The target is a carrier domain-containing protein from Kutzneria, possibly just one domain of it: MSSISEQTYQELASVILQCGGITVSIHRLSHRGTTFADIGVDSLGMLAVVRELEHRRRVDLGATAAQDCRTPHQLMSRLCEACDGEV

The starting binder is an antibody Fv, with each chain numbered sequentially and its residues marked H: or L: to distinguish them from the target's: VH: QVQLVQSGAEVKKPGASVKVSCKASGYTSDLAYMSWVRQAPGQGIEWMGWIVPDFDSINYAQKVQGRVTMTTDRSTSTAYMDLRSLRSDDTAVYYCARKKISLFTPLSPEQNKIVWGQGTTVTVSS VL: DVVMTQSPLSLPVTLGQPASISCRSSQSVVNGYGQTYLNWFQQRPGQSPRRLIYKVSNRDSGVPDRFSGSGSGTDFTLKISRVEAEDVGFYYCMQSLKGKATFGGGTKVEIK

Predicted starting complex, target first:
């Protein structure tokens, strides 16, 4: 895992702690097979996580993002799609 | 710092495929879009898509959806664009581009620049 | 798809005089937080494209301040306050809302 990817998952871990009070390691978050359910983030927690990311980045992740993004990997992919992806 | 060097010109027949490479030199561990555009002779620029390898995130233009595959080889810092079922109207100069992504930290103006490859001419003729 | 329409298609200009290029999108290119995903590119003869302006009015590093962008909603303008010989080439607007980009048809700037 690159240092940039590490920083990305560090920020996600911070959001999960802030929104749900759940401490999770970067190693666990970056593992492709890990789900938010495995971490203990329920559907209400996912709404809070998505809302906080939208606020921090001033982007719209879509009305169904909390439901569609079952893994940290999928959420980061959705965030890349919503950021300024010119060219 | 970062330079993008593309593979050489290609001449293809209709129905064939072409795979253009785009090698990044310099330090490339940053999170980035690797994008592809093309430009037919005497025409404007057409976006084809991008890939973010770190998250397996891919987005293709509707016009080429189903005929294009974008991949990367992280060990060689090389992006590939594979276009299948070629037609004469696929004749163009193909460009790759790299732009850093920062999901949570602002980029400096220098970091926010787009780096372009030199272009690869693909000619599709019967 | 969002269609980007530029005018004029060809813009002959006298050195030292201003130039103005118009771009219209077929639908809003603004996200729900007020960020506008409208960019301007320059392509000099025989060269790769170069971004000049992102998010309507922000100049990329190294872009001279004679280039400025403005506009809102669906109507956008690139201005060159005093055209120089090096400004000859094609100019393209591009929207990138929701991670999918479309370019305008281009405007050729040339010295008359």
């Amino acid at each position: 895992m690159s240092s940039i990817s590490e920083q990305t998952y560090q920020e996600l871990a911070s959001v999960i702690l802030q929104c749900g009070g759940i401490t999770v390691s970067i190693h666990r978050l970056s593992h492709r097979g890990t789900t938010f359910a495995d971490i203990g983030v329920d559907s209400l927690g996912m709404l809070a996580v998505v809302r906080e990311l939208e606020h921090r980045r001033r982007v719209d992740l879509g009305a169904t993002a909390a439901q569609d993004c079952r893994t940290p990997h999928q959420l980061m992919s959705r965030l890349c799609e919503a950021c300024d992806g010119e060219v | 710092q970062v330079q993008l060097v593309q593979s050489g010109a290609e001449v293809k027949k209709p129905g064939a495929s072409v795979k253009v490479s785009c090698k990044a030199s310099g330090y490339t561990s940053d999170l980035a879009y690797m994008s592809w555009v093309r430009q037919a002779p005497g025409q404007g620029i057409e976006w084809m898509g991008w890939i973010v390898p770190d998250f397996d995130s891919i987005n293709y233009a509707q016009k080429v959806q189903g005929r294009v595959t974008m991949t990367t080889d992280r060990s060689t810092s090389t992006a590939y664009m594979d276009l299948r079922s070629l037609r004469s109207d696929d004749t163009a100069v193909y460009y790759c581009a790299r732009k850093k992504i920062s999901l949570f930290t602002p980029l400096s103006p220098e970091q926010n620049k787009i780096v372009w490859g030199q272009g690869t001419t693909v000619t599709v003729s019967s | 798809d969002v269609v980007m329409t530029q005018s004029p298609l060809s813009l002959p200009v006298t050195l030292g005089q201003p130039a103005s290029i118009s771009c219209r999108s077929s639908q809003s290119v603004v996200n729900g937080y007020g960020q506008t995903y409208l960019n301007w590119f320059q392509q000099r003869p025989g060269q790769s494209p170069r971004r000049l302006i992102y998010k309507v009015s922000n100049r990329d590093s190294g872009v001279p301040d004679r280039f400025s962008g403005s506009g809102s909603g669906t109507d956008f303008t690139l201005k060159i306050s005093r055209v120089e010989a090096e400004d000859v080439g094609f100019y393209y607007c591009m929207q990138s809302l929701k991670g999918k980009a479309t370019f305008g048809g281009g405007t050729k700037v040339e010295i008359k």

Nothing here is measured in a lab; every structure and every outcome is a computed prediction.

Would H:D30I with L:Q35Y be a step backward for this binder? H:Asp30 rests against the target's Ile4, and L:Gln35 hydrogen-bonds to the backbone of Arg58. Yes, predicted binding worsens. H:Ile30 only grazes Ser2, and L:Tyr35 lies against Arg58 without the bond. Other light-chain links to Arg58, Ala82 and Glu86 also disappear, so the cost may lie in a loosened polar network.

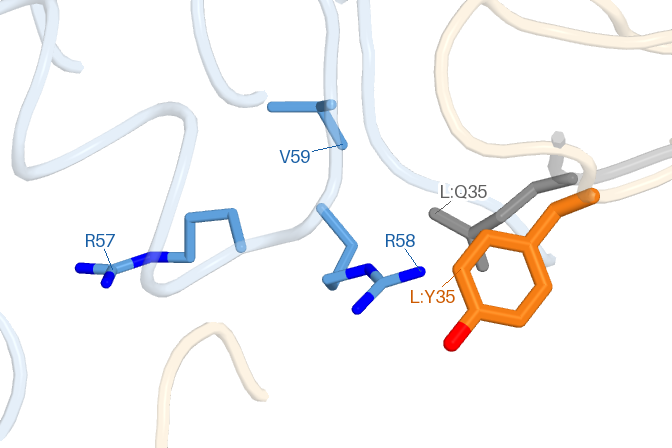
L:Q35Y beside Arg57, Arg58 and Val59, with the old side chain in gray, the new one in orange and target residues in blue. The close-ups each come from a single predicted structure, whose polar contacts are dashed; only those that persist from model to model count as bonds in the text.

Which way do L:Y33P and L:K55N shift affinity? L:Tyr33 covers Glu54, Arg58, Val59 and Asp60, with a backbone hydrogen bond to Arg58, while L:Lys55 touches Asp84. Neither way: predicted affinity is about unchanged. Proline keeps contact with Arg58 and Val59, and L:Asn55 finds no steady partner. Apparently neither old side chain is essential here.

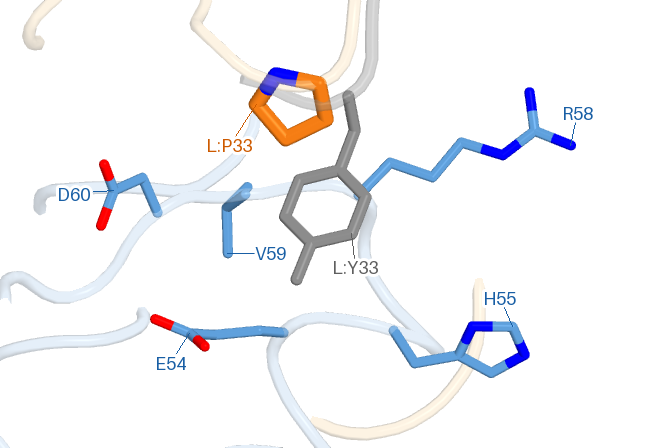
L:Y33P with the target's Glu54, Arg58, Val59 and Asp60.

How does a variant with H:L103T and L:S96D fare? H:Leu103 nestles against Leu79 and Cys80 and bonds to Arg57 through its backbone, while L:Ser96 hydrogen-bonds to Asp84. It is predicted to fare far worse. The binder shifts, leaving H:Thr103 on Ile4 and L:Asp96 on Gly85 and Val87. Shrinking a hydrophobic anchor could be responsible, as could bringing negative charge to the target's acidic tail.

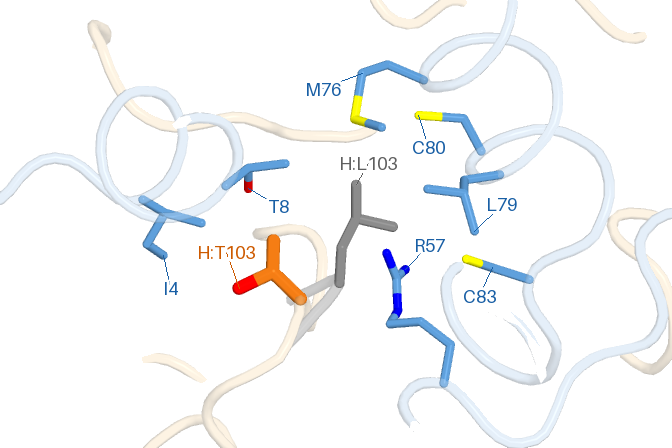
H:L103T with the target's Ile4, Arg57, Leu79 and Cys80.

Were the binder to carry H:S35A and L:N31R, how would it do? H:Ser35 hydrogen-bonds to the backbone of Val87, and L:Asn31 to that of Arg58. It is predicted to do worse than the starting design. Alanine still touches Val87 but has no hydroxyl to offer, and L:Arg31 bonds to the Ala82 backbone instead. Nearby L:Tyr33 also loses its bond to Arg58, suggesting that the long arginine unsettles this loop.

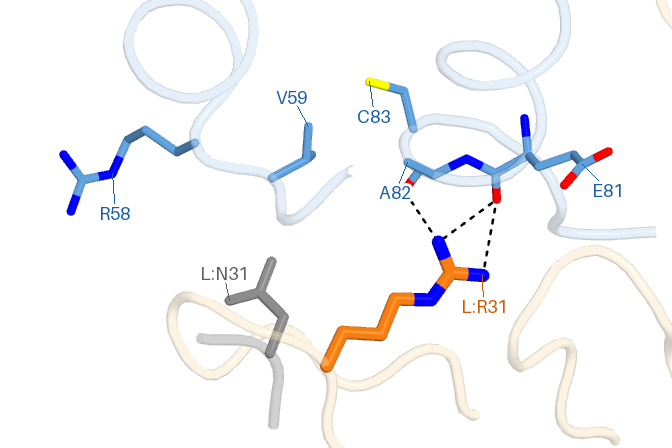
L:N31R with the target's Arg58, Val59 and Ala82.

Will H:F104K and L:G99P let the binder engage more strongly? H:Phe104 sits among Thr8, Glu11, Leu53, Arg57 and Leu79, and L:Gly99 pairs backbone to backbone with Glu81. No, predicted binding is far weaker. The binder cannot be placed reliably, so there are no new contacts to read. Either edit could be at fault: lysine brings charge to a partly greasy patch between helices, and proline restricts the backbone and removes its NH donor.

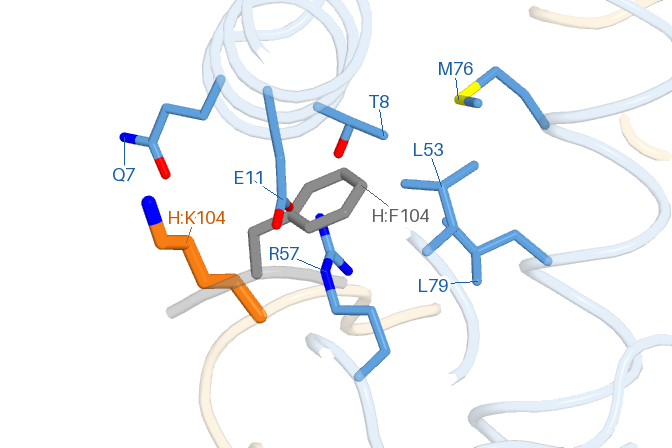
H:F104K with the target's Thr8, Glu11, Leu53 and Leu79.

Would H:S29T with L:S96T set the binder back? H:Ser29 brushes Ser2, and L:Ser96 hydrogen-bonds to Asp84. No, the prediction is more like standing still. H:Thr29 bonds to Ser2 through its backbone, while L:Thr96 leans on Asp84 and bonds to the Gly85 backbone. Threonine keeps a small, neutral, hydroxyl-bearing side chain at both sites, which probably explains the tolerance.

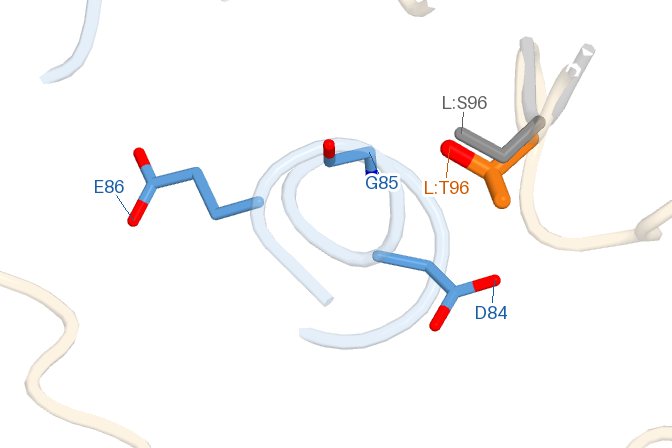
L:S96T with the target's Asp84, Gly85 and Glu86.

In which direction do H:D56S and L:Y33R move affinity? H:Asp56 forms a salt bridge with Arg32, and L:Tyr33 lies over Glu54 and the loop from Arg58 to Asp60. Computed affinity stays about level. The salt bridge goes, but L:Arg33 still reaches Glu54, Arg58 and Val59, its long chain perhaps standing in for the ring. H:Phe104 picks up Leu12 and Met76, which may offset the losses.

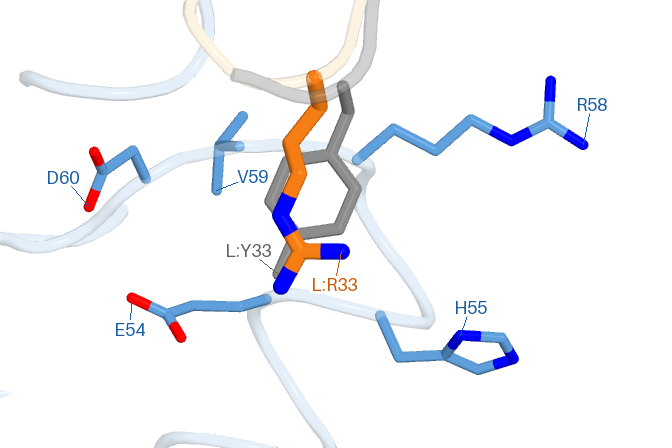
L:Y33R with the target's Glu54, Arg58, Val59 and Asp60.

How does H:S35E with H:F55H compare with the starting design? H:Ser35 holds Val87, and H:Phe55 presses on Tyr9, Met76, Ser77 and Cys80. It fares far worse in the prediction. H:Glu35 lands near the like-charged Asp84, and Val87 loses touch with H:Ile114, H:Trp116 and L:Phe41, as if repulsion dislodges the tail. H:His55 hydrogen-bonds to Tyr9 but gives up Ser77 and Cys80, so it may share the blame.

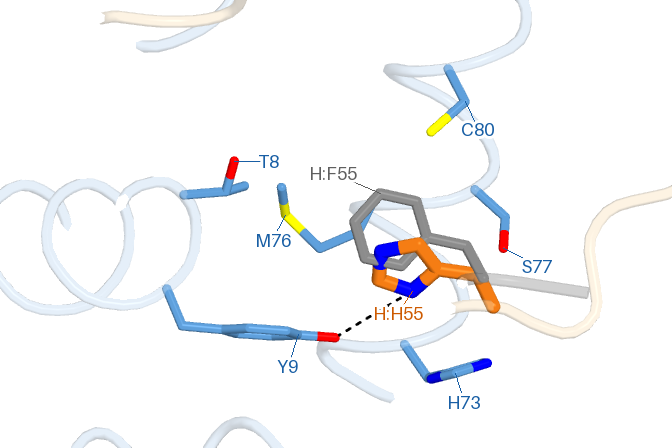
H:F55H with the target's Tyr9, His73, Met76, Ser77 and Cys80.

If the binder carried L:Y37F and L:Y54F, how would it fare? L:Tyr37 hydrogen-bonds to the Ala82 backbone and touches Asp84, while the framework residue L:Tyr54 skims Glu86. It is expected to bind less well. Each edit removes only a hydroxyl, yet L:Phe37 hardly reaches Ala82 and L:Phe54 makes no lasting contact. The missing bond to Ala82 seems the likelier cause.

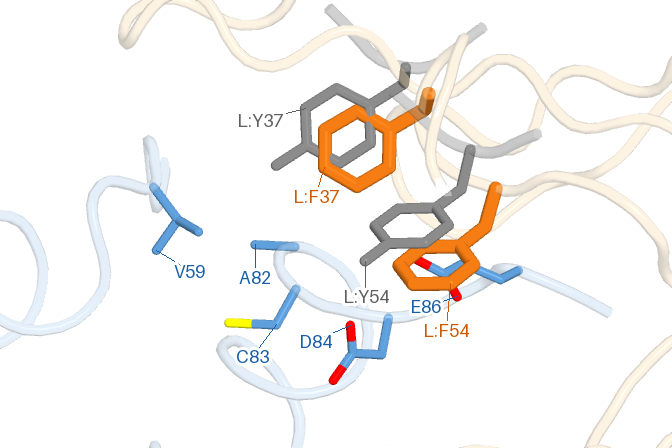
L:Y37F and L:Y54F with the target's Ala82, Asp84 and Glu86.

Will H:S57V and L:Y33W strengthen the binder's hold? H:Ser57 hydrogen-bonds to Ser77 on a target helix, and L:Tyr33 covers Glu54 and the Arg58 loop. Yes, predicted binding is stronger, and this becomes the best design so far. Valine stays against Ser77 without the bond. L:Trp33 keeps the backbone bond to Arg58, reaches His55 and adds a hydrogen bond to the Val59 backbone. Its broader ring and NH donor plausibly help, though valine may contribute too.

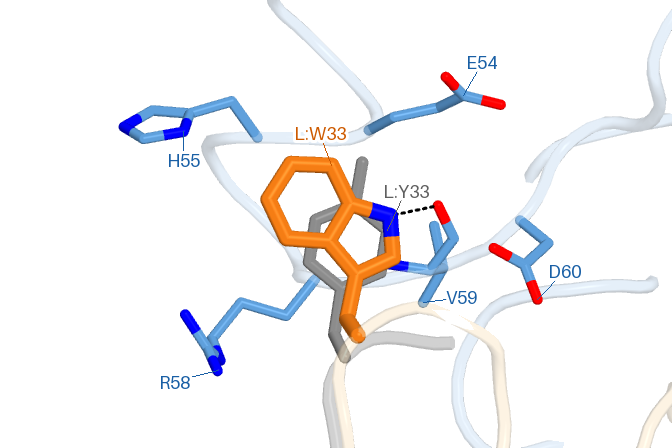
L:Y33W with the target's Glu54, His55, Arg58 and Val59.

Would adding H:D30G and L:G99N to this new design be a step backward? H:Asp30 now only grazes Ile4, and L:Gly99 keeps its backbone bond with Glu81. No, modelled binding holds steady. H:Gly30 bonds to Ser2, and L:Asn99 to the backbones of Cys80, Cys83 and Glu86. However, the Glu81 bond goes and H:Tyr33 slips off Cys80 and Asp84, so gains and losses may cancel.

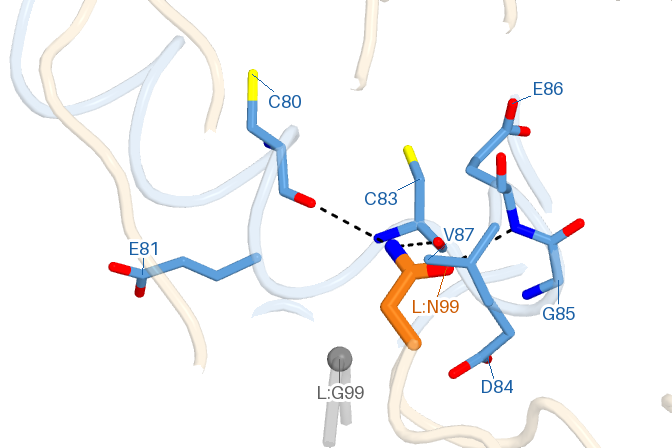
L:G99N with the target's Cys80, Glu81, Cys83 and Glu86.

Where do L:N31D and L:W33R send affinity? L:Asn31 bonds to the Arg58 backbone, and L:Trp33 spreads across Glu54, His55, Arg58 and Val59. Upward: predicted affinity rises, and both edits are carried forward. L:Asp31 sits against Asp60, while L:Arg33 lies along Arg58, Val59 and Asp60. These contacts do not explain the gain, since hydrogen bonds are lost and like charges meet. Perhaps the arginine tempers the repulsion between the aspartates.

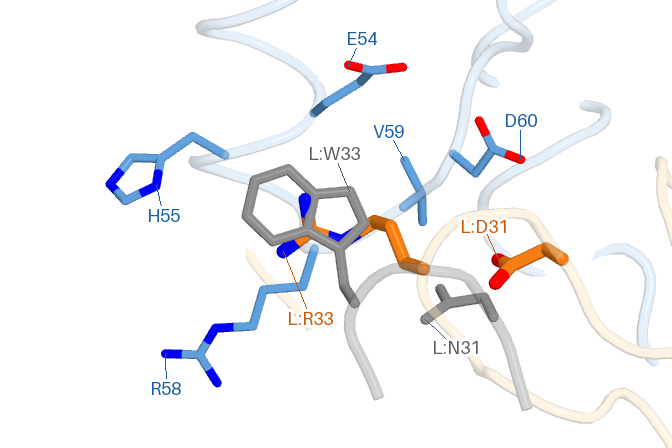
L:W33R and L:N31D with the target's Arg58, Val59 and Asp60.

How does L:D31Q with L:K98R fare against the best design so far? L:Asp31 touches Asp60, and L:Lys98 has only a glancing contact with Glu81. It is predicted to fare worse. L:Gln31 removes the like-charge pairing and bonds to the Asp60 backbone, while L:Arg98 still just brushes Glu81. That looks harmless locally, but H:Trp50 and H:Val57 both lose Cys80, which may matter more.

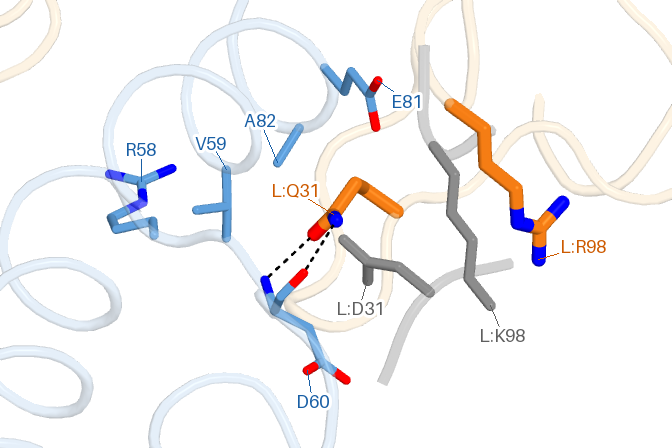
L:D31Q and L:K98R with the target's Val59, Asp60 and Glu81.

Were the binder to carry H:K99T with L:K98R, how would it compare? H:Lys99 now forms salt bridges with Asp84 and Glu86 and touches Val87, while L:Lys98 skims Glu81. It is predicted to bind better, making it the best design so far. H:Thr99 gives up the bridges and rests on Gly85. L:Arg98 this time reaches Asp60, forming a salt bridge and a hydrogen bond to its backbone. That link may drive the gain, but it seems to depend on context, since it does not form alongside L:Gln31.

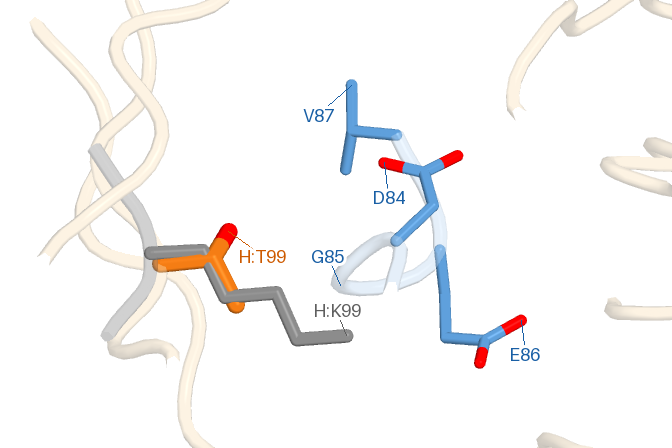
H:K99T with the target's Asp84, Gly85, Glu86 and Val87.

Would H:A32P with H:T99K lose ground? H:Ala32 has no regular contact with the target, and H:Thr99 rests on Gly85. Yes, predicted binding weakens. Lysine regains a salt bridge with Asp84 and proline stays clear of the target, but the adjacent H:Tyr33 loses its bonds to the Cys80 and Cys83 backbones. Proline may be reshaping the loop that positions this tyrosine.

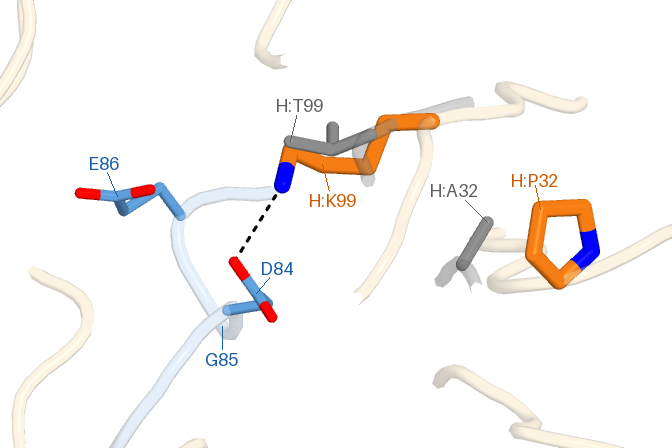
H:T99K and H:A32P with the target's Asp84, Gly85 and Glu86.

Which way does affinity go when H:T99K comes with H:L31I instead? H:Leu31 lightly touches Ile4, and H:Thr99 again starts on Gly85. Neither way, according to the prediction, so the edits are not kept. H:Ile31 settles on Ile4, while H:Lys99 only brushes Asp84 and Glu86. Unless isoleucine masks a loss, threonine is not crucial here, which points toward L:Arg98 for the earlier gain and proline for the previous drop.

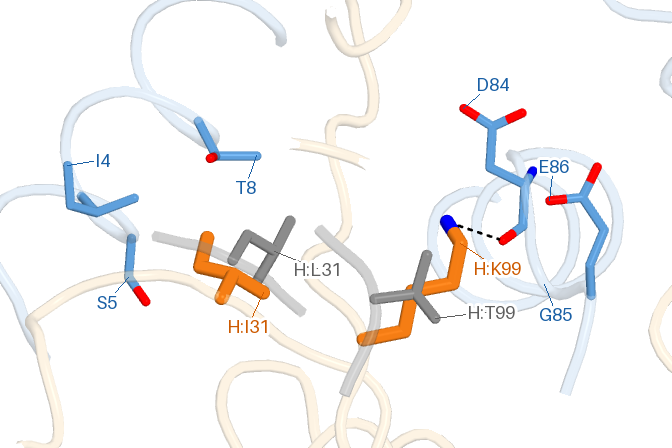
H:T99K and H:L31I with the target's Ile4, Asp84, Gly85 and Glu86.

How does a variant with H:V52T and L:K55R fare? H:Val52 sits against Cys80, and L:Lys55 by now has no steady partner. It is predicted to fare far worse. No reliable arrangement of the complex emerges, so contacts cannot explain the result. A hydroxyl may be unwelcome in the nonpolar packing around Cys80, or the bulkier arginine may disturb the target's tail.

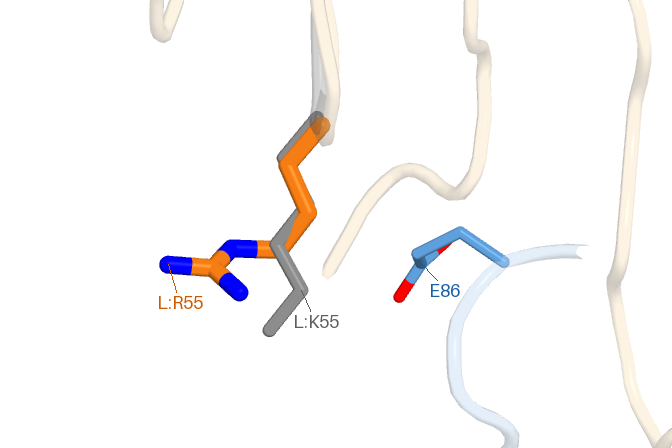
L:K55R laid onto the earlier design's pose, with the target's Glu86.

The best design overall carries H:S57V, H:K99T, L:N31D, L:Y33R and L:K98R, has a confidently modelled interface, and is predicted to bind far better than the start: VH: QVQLVQSGAEVKKPGASVKVSCKASGYTSDLAYMSWVRQAPGQGIEWMGWIVPDFDVINYAQKVQGRVTMTTDRSTSTAYMDLRSLRSDDTAVYYCARTKISLFTPLSPEQNKIVWGQGTTVTVSS VL: DVVMTQSPLSLPVTLGQPASISCRSSQSVVDGRGQTYLNWFQQRPGQSPRRLIYKVSNRDSGVPDRFSGSGSGTDFTLKISRVEAEDVGFYYCMQSLRGKATFGGGTKVEIK

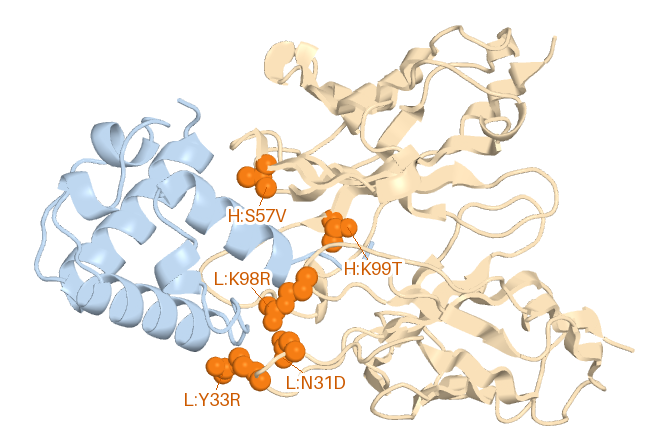
The whole final complex, with the target in pale blue, the binder in pale orange and side chains that differ from the start as orange spheres.

What does this target want from a binder? On its helices, the predictions favor aromatic and aliphatic side chains. H:Phe104 sits among Thr8, Glu11, Leu12 and Leu53, and H:Phe55 covers Tyr9 and Met76, while H:Leu103, H:Trp50, H:Val52 and H:Val57 gather around Cys80. H:Tyr33 adds hydrogen bonds to the target's backbone where that helix runs into the tail.

At the loop from Arg58 to Asp60, the favored combination is L:Asp31, L:Arg33 and L:Arg98, the last forming a salt bridge with Asp60. Position L:33 itself accepts quite different side chains. Along the acidic tail, the predictions favor keeping small, neutral hydroxyl residues at H:35 and L:96 and tyrosine at L:37, with H:Ile114, H:Trp116 and L:Met94 providing a nonpolar seat for Val87.

The predictions argue against polar or charged replacements for the hydrophobic anchors, new acids facing Asp84, and proline at H:32 or L:99. Because every variant pairs two edits, each of these warnings is an inference. A new hydrogen bond or salt bridge does not by itself promise better predicted binding, so check what the rest of the interface gives up to make it.